# Designing a Minibinder Against a RiboL-PSP-HEPN Domain Protein

The target is a bacterial RiboL-PSP-HEPN domain-containing protein, and the binder is a 74-residue minibinder.

Target sequence: MQVAVDLRAHLDKITDVETRHFVEEAIKCHEAELYRSAIVMAWLGAMDVLHKYVHSHHLSAFNTEAKRVDGRWKTAKTSDDFGRMGEADFLNRIAAISVIGKNAKEELQKALGLRNGCGHPNSLKVSANKSAAHIETLLQNFFERFA

Starting binder, the first reference: MKSLKERIIEILRRMLDNTKDPETREALESAIEAVESSDDSDEDEEDYIMIVYEFLGWKLIREFVRAFFEERSS

Modelled complex:
Amino acid sequence: MQVAVDLRAHLDKITDVETRHFVEEAIKCHEAELYRSAIVMAWLGAMDVLHKYVHSHHLSAFNTEAKRVDGRWKTAKTSDDFGRMGEADFLNRIAAISVIGKNAKEELQKALGLRNGCGHPNSLKVSANKSAAHIETLLQNFFERFA
Amino acid sequence: MKSLKERIIEILRRMLDNTKDPETREALESAIEAVESSDDSDEDEEDYIMIVYEFLGWKLIREFVRAFFEERSS
């Protein structure tokens, strides 16, 4: 498919091996017409990239902000520890410490909404175009920028 | 040729056999039971995959998807 070929061209721009594998896995789902799986996989890759970026560059600031909002937050030490925070909350926290701007936060919130709407049994079906747009948006604005 | 449901369960059982972590084993066992008990309707085949995602964390979902694409038909 022309769209799938265009998405694969972006793989060479991603230097981190784990990130490239996530993107390739999402594209494979799309090519198999498993569009809901592609959306879920691309989202997981985006969150993995952001978790690692925050861990490497903003760990102290993140922990300070997380604790400010919820005093029960246990200090994160590894990128895996960020998984204790809900995804919507995580986006709010990293926006508050200026890791992402308003436009990037809004794009990620839309992507999360799409994942939530289609990532469950009996959820609404998703078109090829919606799946491809989701992957492309995450590639161009997040994977290539933060990985 | 195995049904999609059978293929998914086979992958999950292989993953279960390859881990000793109790939480991971419990998640995989729950996913297997949920898929086994699901209705074989004419709904989207992705629904079986979405059932698996309800029980698995990020790393396991990725491992499952990779195995799914490496499965060979018999």

Every structure and every outcome below was computed, not measured, so read each statement about binding as a prediction from a model.

## 1. E54K and I61Y

This candidate carried two mutations on the binder's third and fourth helices: E to K at position 54 and I to Y at position 61. Predicted affinity held level, and the reference stayed in place. E54 had hydrogen-bonded to the target's H120 and rested on its P121; K54 lost both contacts. I61 had touched only the target's L44, while Y61 also reached V40 and M41. The larger tyrosine surface may have offset what was lost at 54.

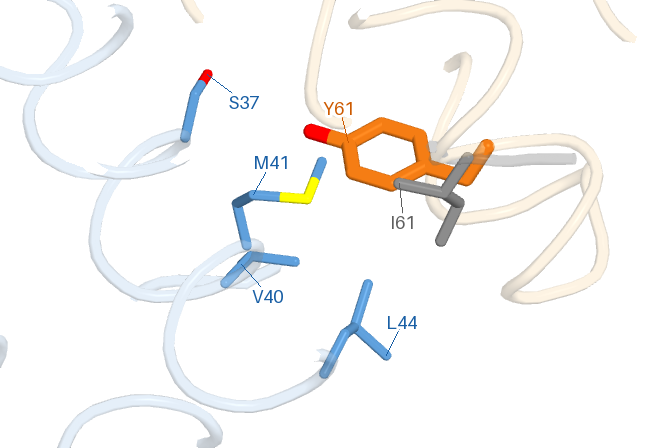
Close-up of I61Y, with the old side chain in gray, the new one in orange and target residues S37, V40, M41 and L44 in blue. In every panel, a dashed line is a polar contact in that particular model; the text counts only contacts that most of the models share.

## 2. Y53K and E54D

Two neighbors on helix 3 changed: Y to K at position 53 and E to D at position 54. Predicted affinity fell, so the reference stood. Y53 had lain against the target's S37 and V40. K53 kept V40 and gained a hydrogen bond to the backbone of G119, but a charged lysine is probably a poorer partner for greasy V40. D54, one carbon shorter than glutamate, no longer held H120 or P121. The two effects can't be separated.

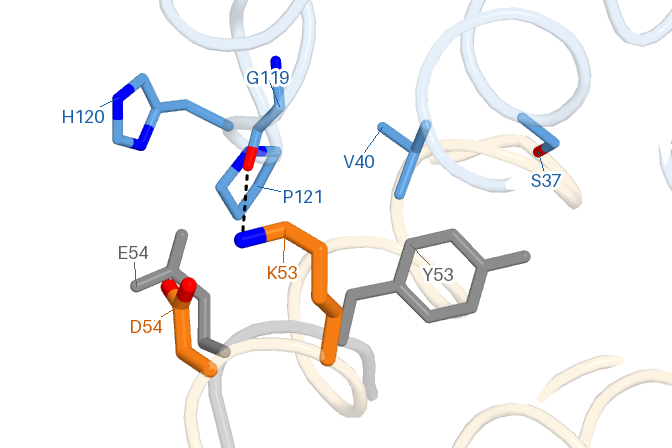
Close-up of Y53K and E54D beside target residues S37, V40, G119, H120 and P121.

## 3. E46Y and V65T

Next came E to Y at position 46, on helix 3, and V to T at position 65, on helix 4. Predicted affinity dropped sharply, and the reference was kept. E46 had formed a salt bridge with the target's R36, hydrogen bonds to S37 and to the backbone of Y35, R36 and S37, and contact with L34. V65 had sat against M41. The model could not place this candidate reliably, so its new contacts can't be read. Tyrosine has no negative charge to offer R36, which may be part of the problem.

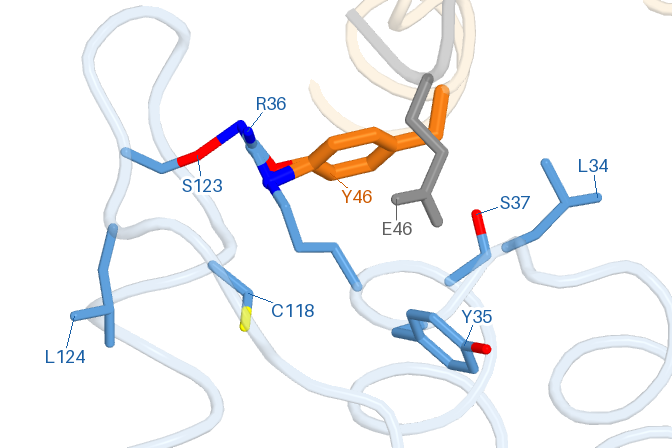
Close-up of E46Y near target residues L34, Y35, R36 and S37.

## 4. E46D and R62L

Here position 46 went from E to D, and position 62, on helix 4, from R to L. Predicted affinity rose sharply, making this candidate the new reference. D46 kept the salt bridge with the target's R36, the hydrogen bond to S37 and most of the backbone bonds, losing only the one to Y35. R62 had paired with E18 and E25 while touching F22. L62 gave up both salt bridges and settled against H21, F22, E25 and M41. Leucine's greasy side chain plausibly suits F22 and M41, though neither mutation was tested alone.

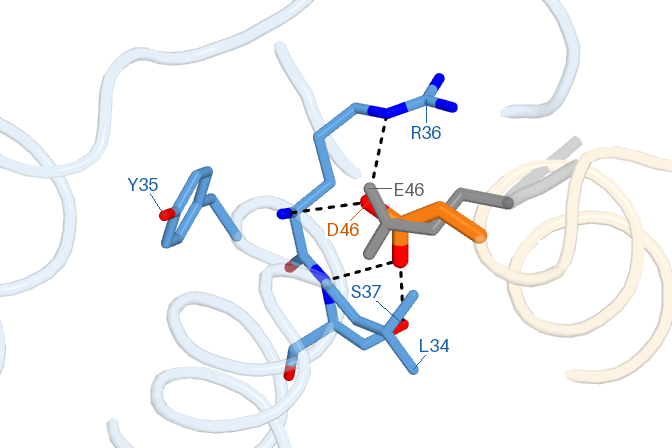
Close-up of E46D with target residues L34, Y35, R36 and S37.

## 5. I8V, S38R, M50L and W58R

Four mutations arrived together: I to V at position 8, S to R at 38, M to L at 50 and W to R at 58. Predicted affinity rose again, and this candidate became the reference. Position 8, on helix 1, touched nothing on the target before or after. R38, in a loop, made only faint contact with P121 and N122. L50 kept M50's contacts with R36, G119, H120 and P121 but lost S37 and V40. W58 had covered L44, M47, D48 and H51; R58 formed a salt bridge with D48, hydrogen-bonded to H51 and reached F22. Pairing opposite charges at D48 is a likely contributor, but the gain belongs to the set.

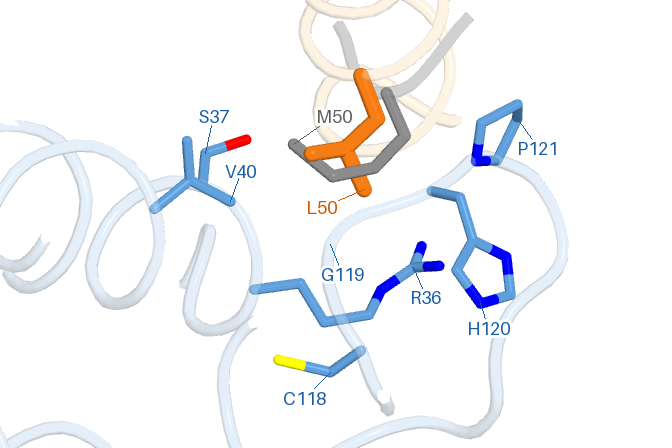
Close-up of M50L with target residues R36, S37, V40, G119, H120 and P121.

## 6. L50N and Y53L

On helix 3, L became N at position 50 and Y became L at position 53. Predicted affinity fell steeply, leaving the reference unchanged. L50 had rested on the target's R36, G119, H120 and P121; N50 swapped all of that for one hydrogen bond to S37. L53 kept V40 but lost L44 and the hydrogen bond to R115. Polar asparagine probably makes a poor substitute for leucine's greasy surface, with the change at 53 a possible second cost.

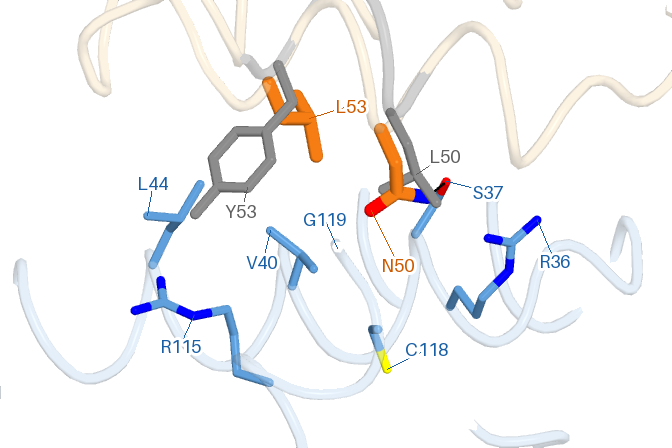
Close-up of L50N and Y53L around target residues R36, S37, V40, L44, R115 and G119.

## 7. L50I and F69L

This candidate paired L to I at position 50 with F to L at position 69, near the end of helix 4. Predicted affinity declined, and the reference held. I50 still met the target's G119, H120 and P121 but not R36. F69 had covered K28, C29 and A32; L69 kept the first two. Both replacements stayed greasy, so the cause may lie in the altered shape, but the small contact losses don't say which mutation mattered more.

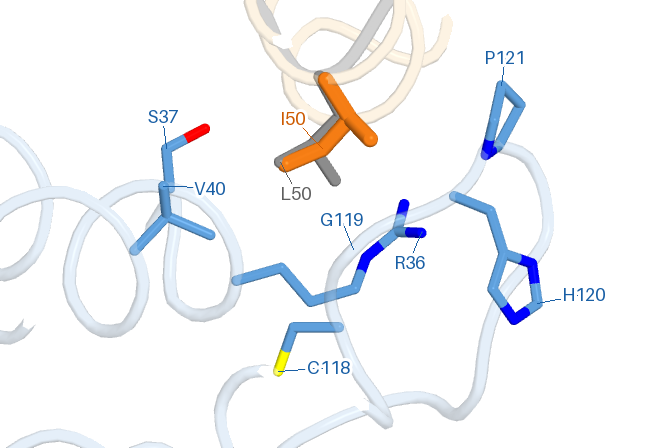
Close-up of L50I with target residues R36, S37, V40, G119, H120 and P121.

## 8. K59R and F68Y

Two helix 4 positions changed, K to R at 59 and F to Y at 68. Predicted affinity barely moved, so the reference remained. K59 had paired with the target's D80. R59 kept that salt bridge and added one with E18, but also came close to K52, which carries the same positive charge. The extra attraction and the new repulsion may have roughly canceled. Position 68 made only slight contact with L34 in either form.

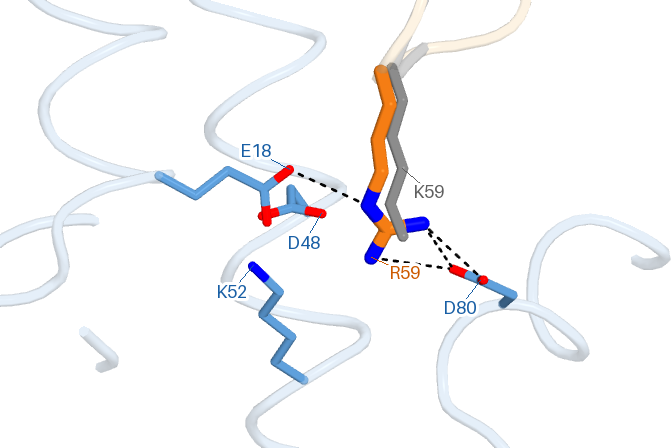
Close-up of K59R among target residues E18, D48, K52 and D80.

## 9. Y53A, R66S, F69L and S74Q

Four mutations were combined: Y to A at position 53, R to S at 66, F to L at 69 and S to Q at 74. Predicted affinity came out about even, and the reference was retained. A53 lost the target's V40, L44 and R115. S66 gave up R66's salt bridge with E25 and hydrogen bond to H21, while L69 kept only K28. Position 74, in the tail, had no target contact either way. So many lost contacts would suggest a decline, and the contacts don't explain why none appeared.

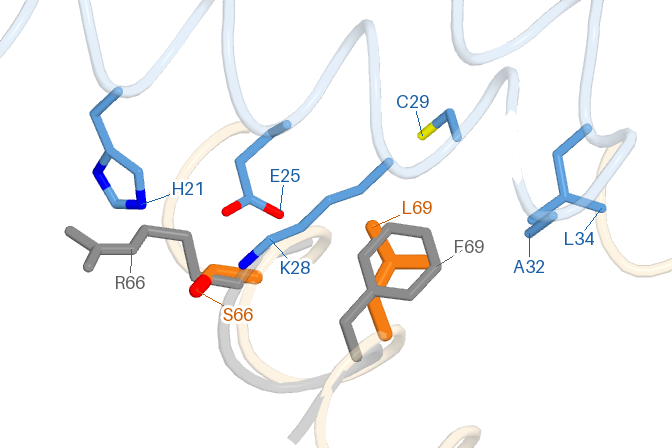
Close-up of F69L and R66S with target residues H21, E25, K28, C29 and A32.

## 10. E54D and F69K

E to D at position 54 was joined by F to K at position 69. Predicted affinity fell sharply, and the reference stood. D54 lost the contact E54 had made with the target's P121. K69 formed a salt bridge with E25 and still touched K28 and C29, but A32 was gone. Placing a positive lysine beside the target's positive K28 may have been costly. L50 also lost R36, H120 and P121, so the damage was not confined to the mutated sites.

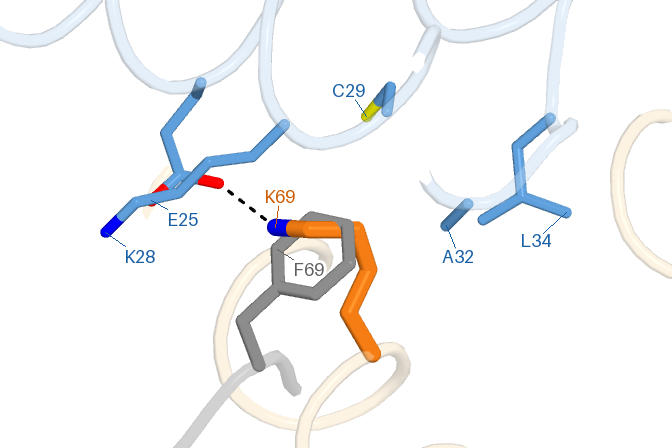
Close-up of F69K with target residues E25, K28, C29, A32 and L34.

## 11. Y53L and F69W

Position 53 went from Y to L and position 69 from F to W. The result was a drop in predicted affinity and no change of reference. W69 kept the target's K28, C29 and A32, then added L34 and a hydrogen bond to E25. L53 kept V40 but lost L44 and the hydrogen bond to R115. The losses at 53 are the more visible flaw, yet alanine there had come through without a decline, so the contacts leave the cause open.

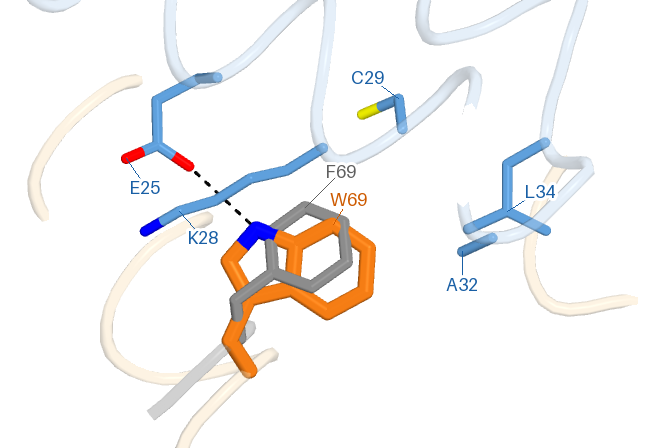
Close-up of F69W with target residues E25, K28, C29, A32 and L34.

## 12. E54D, R58L, L62F and F68W

This candidate combined E to D at position 54, R to L at 58, L to F at 62 and F to W at 68. Predicted affinity fell a long way, and the reference was kept. L58 still lay against the target's F22, L44 and D48 but lost the salt bridge with D48 and the hydrogen bond to H51. F62 lost H21, D54 kept only a trace of P121, and position 68 changed little. Leucine can't answer D48's charge, which is one likely cost among several.

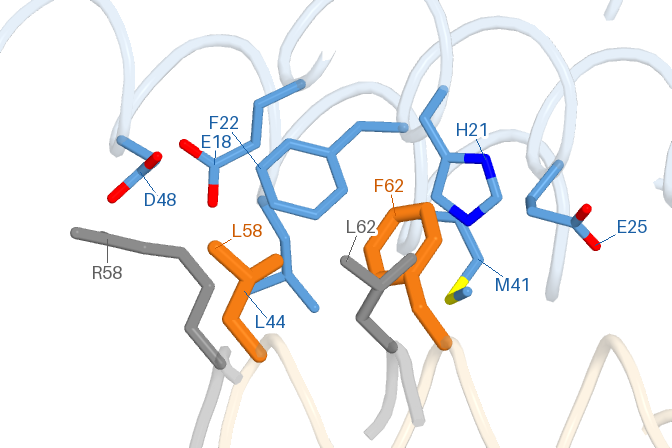
Close-up of L62F and R58L with target residues H21, F22, E25, M41, L44 and D48.

## 13. R58D and V65H

R to D at position 58 came with V to H at position 65. Predicted affinity dropped heavily, so the reference was unchanged. D58 kept only faint contact with the target's F22 and L44, losing D48 and H51. An aspartate facing the target's own D48 would set like charges against each other, a probable reason for the fall. H65 still touched E25 and M41, as V65 had, so its share is unclear.

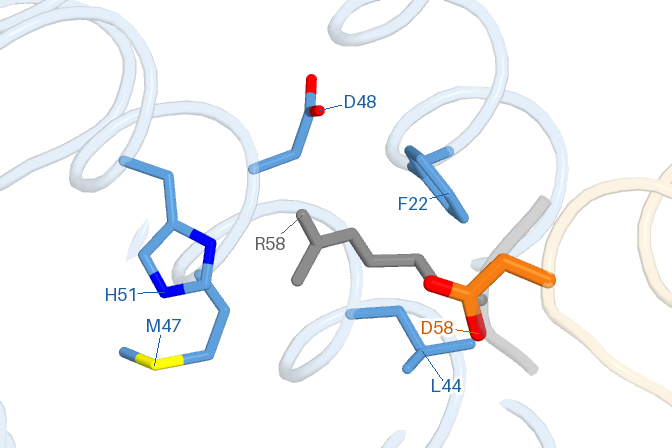
Close-up of R58D with target residues F22, L44, M47, D48 and H51.

## 14. K59R and R66S

Two basic positions on helix 4 changed, K to R at 59 and R to S at 66. Predicted affinity stayed about where it was, as did the reference. R59 kept the salt bridge with the target's D80 and gained contact and a salt bridge with E18. S66 lost R66's salt bridge with E25 and hydrogen bond to H21, leaving slight contact with both. The charge pairing gained at 59 may have made up for that lost at 66.

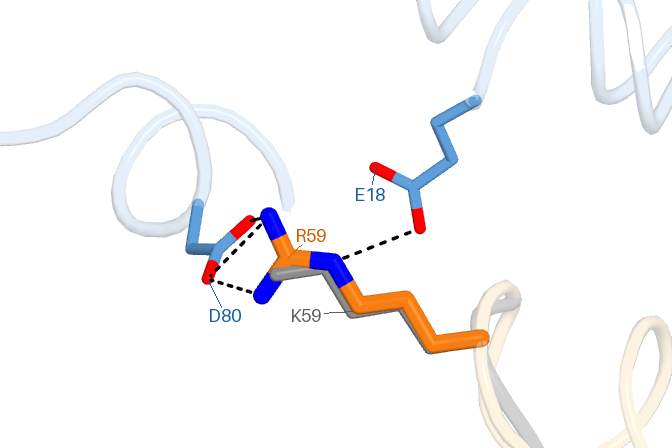
Close-up of K59R with target residues E18 and D80.

## 15. E54Q and S74Q

E to Q at position 54 was paired with S to Q at position 74. Predicted affinity rose, and the candidate took over as reference. E54 had only rested on the target's P121. Q54 kept that contact, added H120 and hydrogen-bonded to the backbone of G119. Neutral but still polar, glutamine seems well matched to this spot. Position 74 again touched nothing, so 54 is the likelier source, though the pair was never split.

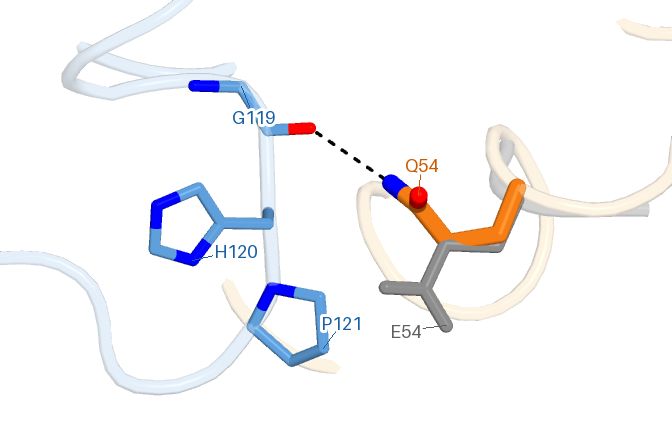
Close-up of E54Q with target residues G119, H120 and P121.

## 16. R38S, D47S, I49F and V65A

Four positions changed: R to S at 38, D to S at 47, I to F at 49 and V to A at 65. Predicted affinity fell far, and the reference survived. S38 lost a hydrogen bond to the target's N122. D47 had formed a salt bridge with R36; uncharged S47 managed only a hydrogen bond, a likely weakening. F49 added C29 and M41 to I49's contact with S37, and A65 kept E25 and M41. No single mutation can be blamed.

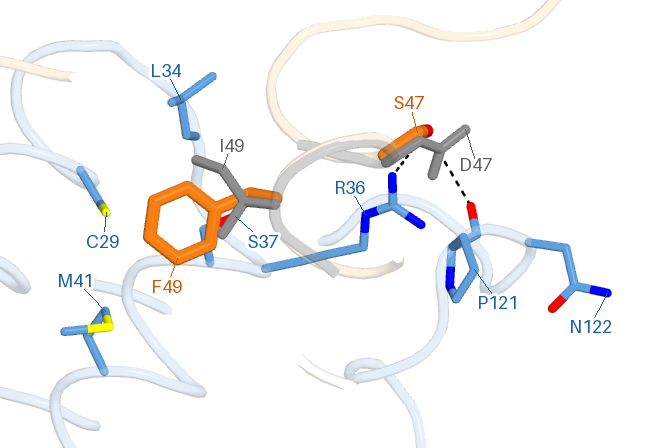
Close-up of D47S and I49F with target residues C29, R36, S37, M41, P121 and N122.

## 17. E45L and R66N

The mutations were E to L at position 45 and R to N at position 66. Predicted affinity slipped below the reference, which stayed. L45 touched the target's L34 just as E45 had. N66 lost the salt bridge with E25 and the hydrogen bond to H21, keeping slight contact with E25 and K28. Serine at 66 had lost the same bonds without a decline, so the contacts don't settle the cause.

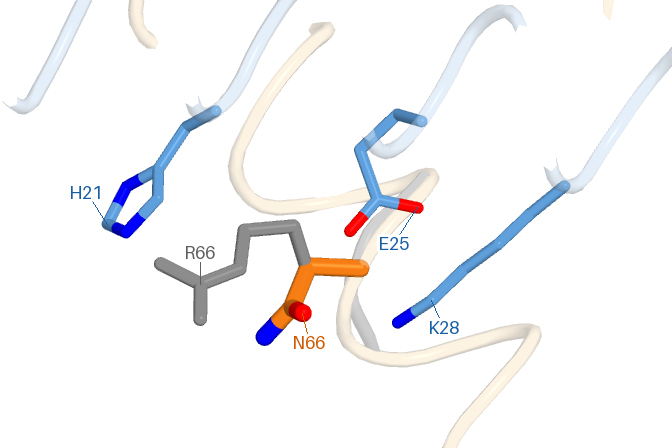
Close-up of R66N with target residues H21, E25 and K28.

## The Final Design

The best design overall was the candidate from trial 15, whose predicted affinity was far above that of the starting binder.

Final binder sequence: MKSLKERVIEILRRMLDNTKDPETREALESAIEAVESRDDSDEDEDDYILIVYQFLGRKLILEFVRAFFEERSQ

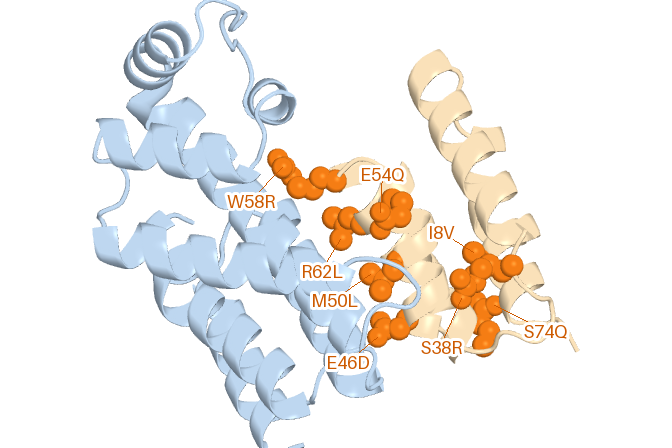
The whole final complex, with the target in pale blue, the binder in pale orange and the side chains that differ from the start as orange spheres.

## What This Target Wants From a Binder

The predictions favor a negative charge facing the target's R36. Aspartate at binder position 46 served well there, and D47 adds a second salt bridge; tyrosine at 46 and serine at 47 both appeared in steep declines.

Around G119, H120 and P121, they favor leucine at 50 over asparagine or isoleucine, and neutral glutamine at 54. Aspartate at 54 appeared in three declines, always with other mutations, while lysine there broke even.

On helix 4, leucine at 62 suits greasy F22, and arginine at 58 answers D48. Avoid aspartate at 58, and be wary of leucine. Valine at 65 is best left alone: threonine, histidine and alanine all came with large drops, though never by themselves. Phenylalanine at 69 is the safest choice beside K28, C29 and A32, since lysine and tryptophan appeared in declines and leucine gave mixed results.

Other positions look more forgiving. Arginine at 59 and serine at 66 each broke even twice. Tyrosine at 53 is worth keeping, but with less certainty: lysine and leucine accompanied declines, while alanine did not.